User: How does this minibinder sit on its target, a TetR family transcriptional regulator from Actinomycetes?

Target: MSSTTRDRILDALEGVLIERGPSAVTLESVAAAAGVSKGGLLYHFPSKGAMMTGLVRRLAERAEQEFAAARDSPEGVARFFLRTSVPGTVAEAELYWSVIAALRSKEGVPPEAAELIGRMFEQWSRLLHEELGDPVLAETIRLVGDGLYLSAIAGLPQPDPRLLERVLDRLTARADAARSSGGAGDGSEGAWA

Starting design: SAEEALTSAMKFYRLLYENPDADEIEFGGHTFDLSEENRHRLRRFLRKLMILLIFKILFKFFS

Advisor: The binder's second helix supplies most of the interface, laying F45, L49, I51, I54 and F55 against a largely hydrophobic surface. Its first helix covers target L17 and I18, and a strand meets target A91 and E92. All structures and outcomes here are computed predictions, not laboratory measurements.

User: What does K56->S + F59->S do to the binder?

Advisor: Predicted binding is about the same, so the starting design remains the parent. Binder K56 only grazes target A102, and S56 similarly brushes L103 and P110. F59 rests on target E107, which serine hardly reaches. Neither long side chain seems essential.

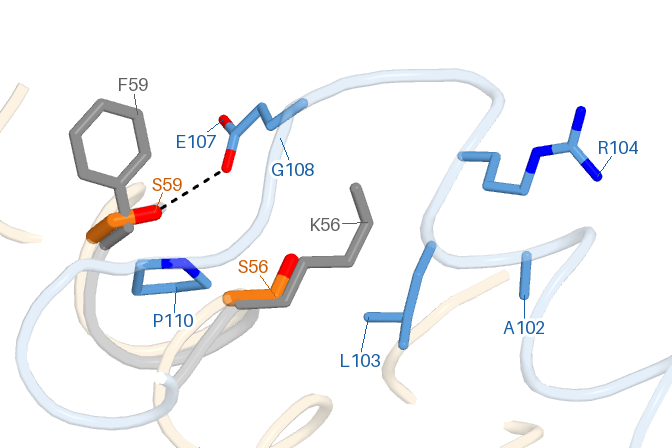
Binder K56->S + F59->S, with old side chains gray, new ones orange, and target residues including A102, L103, E107 and P110 blue. Throughout, dashed lines are the polar contacts of just the one model drawn; only those that persist from model to model count as bonds in the text.

User: What about R14->Q + R41->K + M50->L?

Advisor: This mutant is predicted to diminish binding sharply and is dropped. In the parent, R14 and R41 form salt bridges with target E14 and E92, while M50 touches target L59. Disturbed charge pairing may be responsible, but the mutant cannot be placed reliably, and no single change can be blamed.

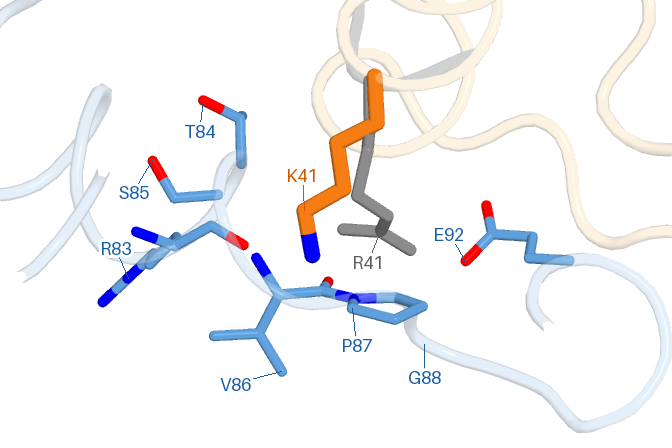
Binder R41->K, overlaid on the parent's pose, near target T84, V86 and E92.

User: And F55->D?

Advisor: Binding is predicted to diminish, so F55 stays. Its ring lies against target V56, P110 and A113. The mutant's placement is uncertain, but a small, charged aspartate probably suits that nonpolar patch poorly.

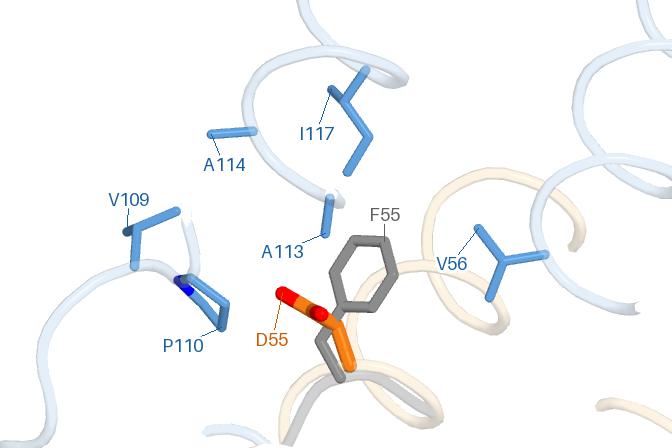
Binder F55->D beside target V56, P110 and A113.

User: How does I51->M + L53->R fare?

Advisor: The pair is predicted to diminish binding greatly, and the parent stands. Binder I51 nestles among target V56, L59, I117 and M120, while L53 just skims target A102. No dependable arrangement emerges for the mutant. Losing isoleucine's branched shape, adding charge near a hydrophobic surface, or both could account for it.

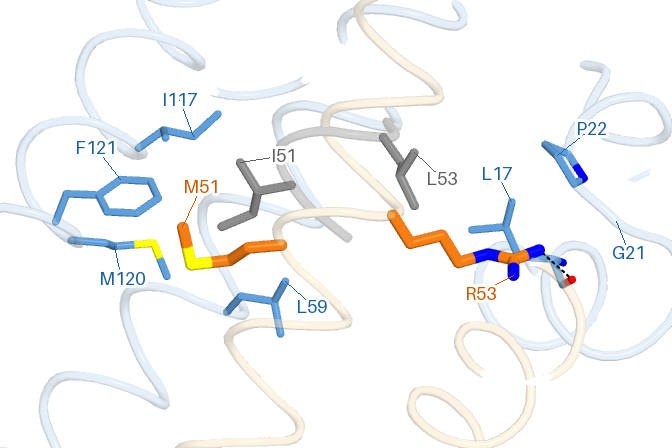
Binder I51->M + L53->R, with target residues including P22, L59, I117 and M120.

User: What happens with Y13->W + L49->V?

Advisor: Binding is predicted to hold roughly level, and neither change is kept. Binder W13 retains tyrosine's contact with target L59 but not R62, and V49 touches target V99 as leucine does. Both positions appear to tolerate some variation in size, at least together.

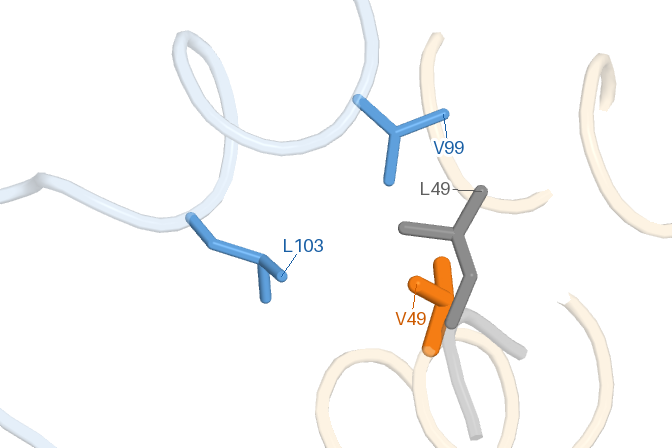
Binder L49->V beside target V99 and L103.

User: And R41->A?

Advisor: It is predicted to diminish binding, so arginine remains. Binder R41 lies against target T84 and V86, hydrogen-bonds to the V86 backbone and pairs with E92. Alanine has neither the reach nor the polar group for this, a likely explanation, though the mutant's own contacts are uncertain.

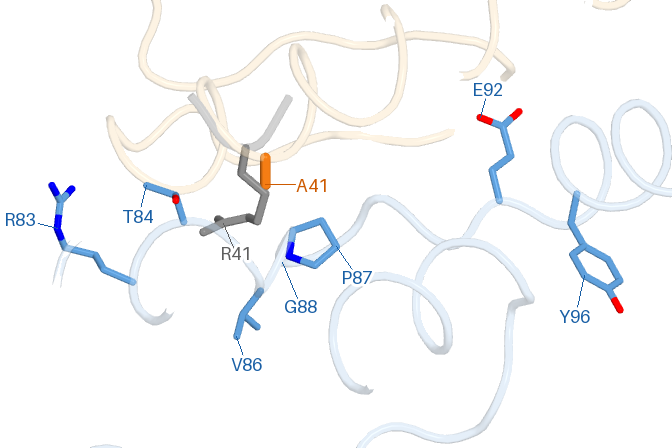
Binder R41->A near target T84, V86 and E92.

User: What comes of L6->I + M10->E + F61->R?

Advisor: Predicted binding diminishes steeply, and all three are discarded. In the parent, L6 brushes target L17 and P22, M10 sits against target E14, L17 and I18, and F61 meets target P22, S23 and K48. The mutant has no trustworthy placement. Putting charges at hydrophobic contacts could be the cost, but the changes are not separated.

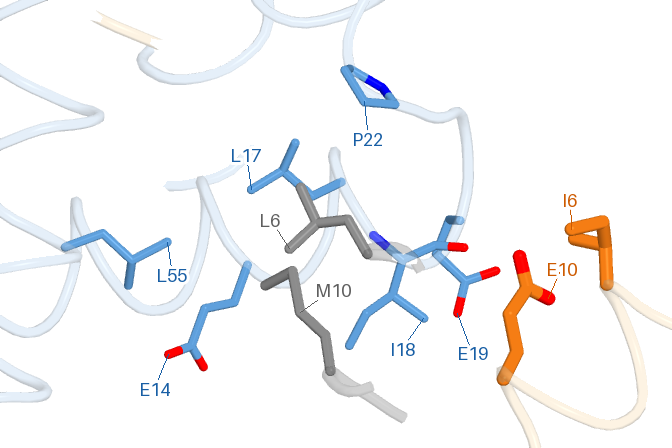
Binder M10->E + L6->I, overlaid on the parent's pose, near target E14, L17, I18 and P22.

User: What about M10->D alone?

Advisor: This single change is predicted to diminish binding severely, so M10 stays. Although the mutant's position is unresolved, aspartate would plausibly give up packing against target L17 and I18 while bringing negative charge toward E14. The same reasoning fits the previous mutant's glutamate.

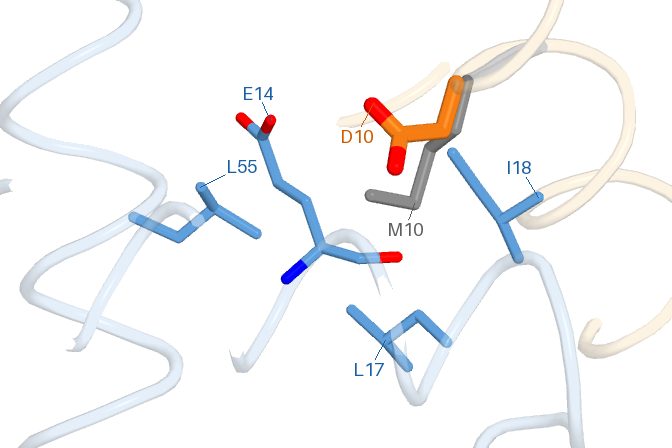
Binder M10->D, overlaid on the parent's pose, among target E14, L17, I18 and L55.

User: How about E3->K?

Advisor: The charge reversal is predicted to diminish binding and is not kept. Binder K3 still touches target P22 and adds a hydrogen bond to S23. Elsewhere, some packing is gained, while binder F45 leaves target L95 and binder F61 leaves target P22. These contacts do not clearly explain the decline.

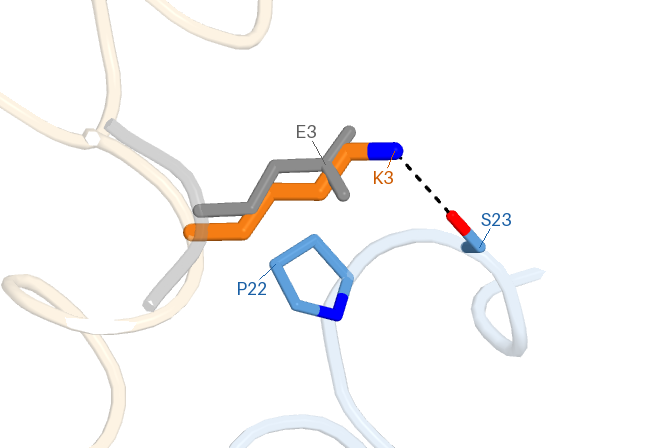
Binder E3->K beside target P22 and S23.

User: And E3->Q + T7->N + Y13->E?

Advisor: Together they are predicted to diminish binding, leaving the parent in place. Binder Q3 stays on target P22, and N7 hydrogen-bonds to the backbone of target I18 instead of L17. Binder E13 trades tyrosine's packing on target L59 and R62 for a salt bridge with R62, but also approaches target E14. Repulsion and lost packing may outweigh the new bridge, though any of the changes could contribute.

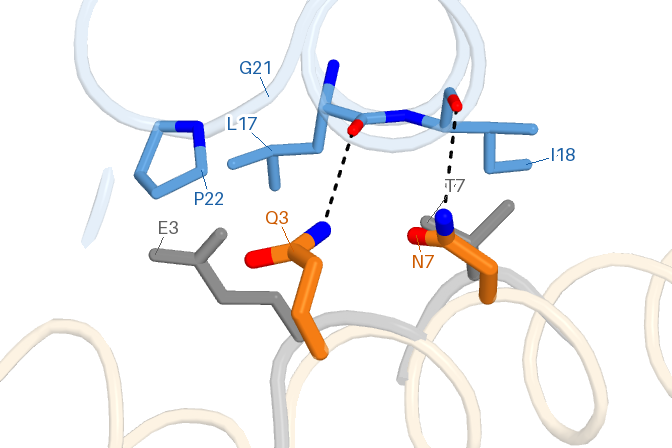
Binder T7->N + E3->Q near target L17, I18 and P22.

User: What does F32->Y do?

Advisor: It is predicted to boost binding, and this mutant becomes the parent. Binder Y32 rests on target A91 and E92 just as phenylalanine does. A hydroxyl may suit this partly polar spot, but the contacts reveal no clear cause.

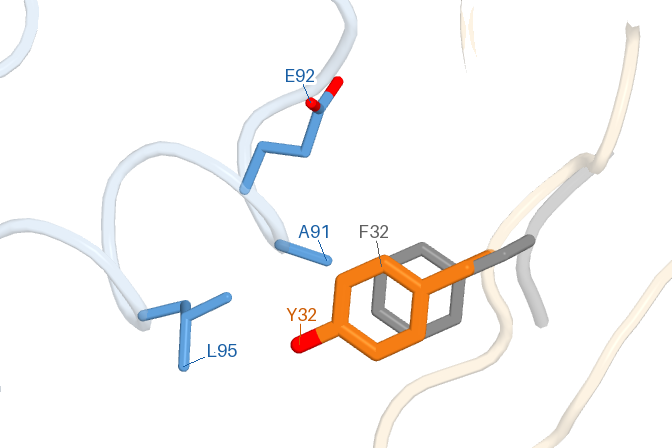
Binder F32->Y beside target A91, E92 and L95.

User: And R47->I on that parent?

Advisor: A boost in binding is predicted, so I47 is carried forward with Y32. Isoleucine keeps arginine's packing against target L59, R62 and A63 but gives up the salt bridge to E66. Binder R44 also loses its bridge to target E66, which now meets binder H40 and R43. Compact hydrophobic packing seems to matter more than charge at position 47, perhaps because neighbors can engage the glutamate.

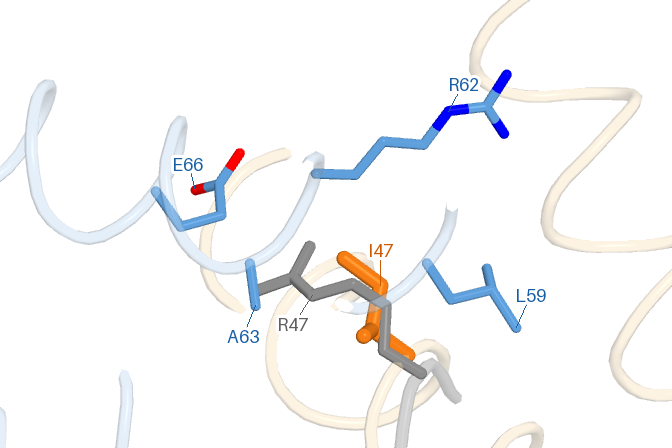
Binder R47->I among target L59, R62, A63 and E66.

User: What about H40->R?

Advisor: Arginine here is predicted to diminish binding, so the parent keeps H40. Both side chains touch target F80, but only histidine hydrogen-bonds to target E66. Binder Y17, R41 and R44 lose hydrogen bonds too. Histidine's shorter reach may fit this site better, and an opposite charge nearby does not guarantee a salt bridge.

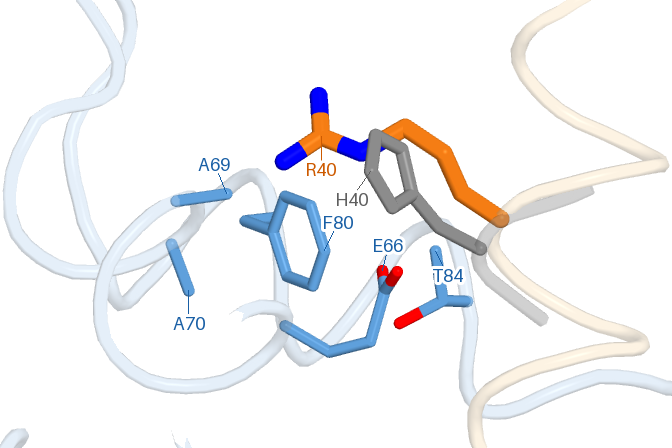
Binder H40->R near target E66, F80 and T84.

User: How does M50->L + L52->I turn out?

Advisor: The pair is predicted to boost binding and gives the new parent. Binder L50 keeps methionine's contact with target L59, while I52 holds target V109 and I117 but releases L103. Binder Y13 regains target L59, and binder Y17 switches its hydrogen bond from target E14 to R62. The reshaped side chains may seat the helices better, though neither earns the credit alone. M50->L now looks a less likely culprit in the earlier triple mutant.

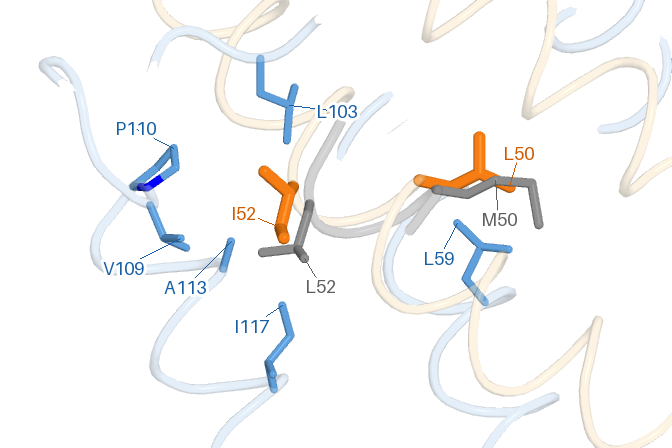
Binder L52->I + M50->L with target L59, L103, V109 and I117.

User: What about I47->W + I52->V + K60->N?

Advisor: Binding is predicted to diminish greatly, so the parent is unchanged. Binder W47 touches target A63 and M120, abandoning L59 and R62, and binder I51 also loses target L59. V52 meets target L103 instead of V109 and I117. N60 removes lysine's repulsion with target R104 but makes no lasting contact. Disrupted packing, possibly from the bulky tryptophan or the shorter valine, seems to outweigh that relief.

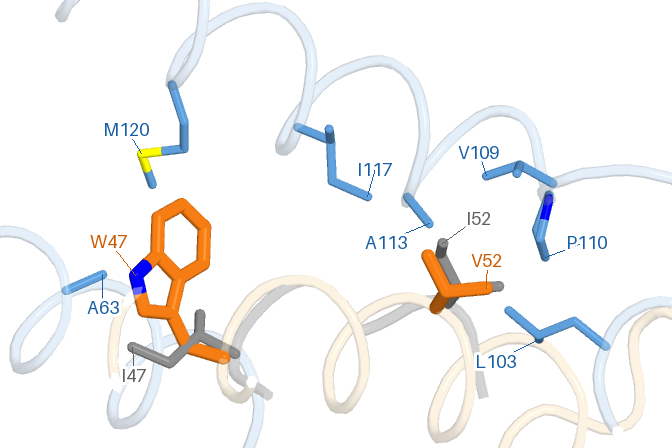
Binder I47->W + I52->V near target A63, L103, I117 and M120.

User: And L6->I + K48->I + F59->E?

Advisor: This combination is predicted to boost binding, and all three changes are kept. Binder I6 settles onto target P22, which leucine only brushes. I48 retains target I117 and exchanges M120 and F121 for Y149. Unlike the parent's F59, which has no stable partner, E59 reaches target P110, albeit near the like charge of E112. Removing lysine's charge from hydrophobic surroundings may help, but no mutant isolates that effect.

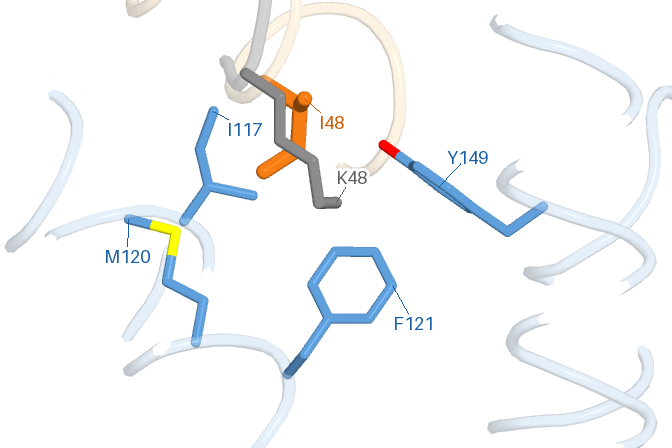
Binder K48->I among target I117, M120, F121 and Y149.

User: Which design is best overall?

Advisor: The one carrying L6->I + F32->Y + R47->I + K48->I + M50->L + L52->I + F59->E, which together are predicted to boost binding greatly over the start.

Final design: SAEEAITSAMKFYRLLYENPDADEIEFGGHTYDLSEENRHRLRRFLIILLIILIFKILEKFFS

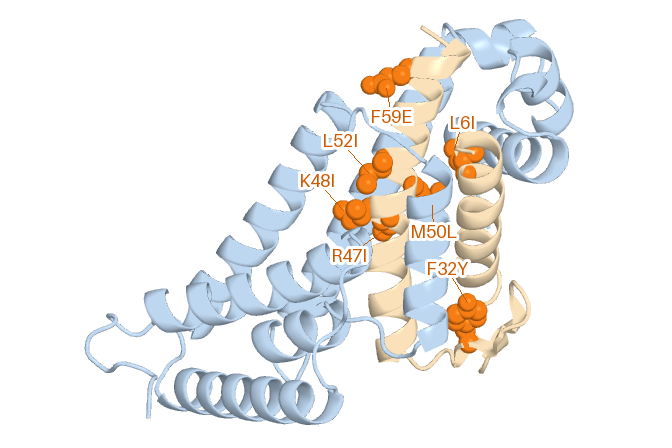
The whole final complex, with the target pale blue, the binder pale orange, and side chains that differ from the start as orange spheres.

User: What does this target want from a binder?

Advisor: The predictions favor a long hydrophobic helix. Binder F45 lies against target Y96, Y149 and I153, and binder F55 against target V56 and P110. Between them, isoleucines and leucines at binder positions 47 to 54 cover target L59, V99, L103 and I117. Nonpolar M10 on the first helix and Y32 on the strand extend the interface.

Specific polar partners are favored beside that core, notably binder R41 for target E92 and binder H40 for target E66.

The predictions disfavor acidic residues at binder position 10, aspartate at 55, lysine at 3, arginine at 40 and alanine at 41. Tryptophan at 47 and arginine at 53 also merit caution, though each appears only alongside other changes.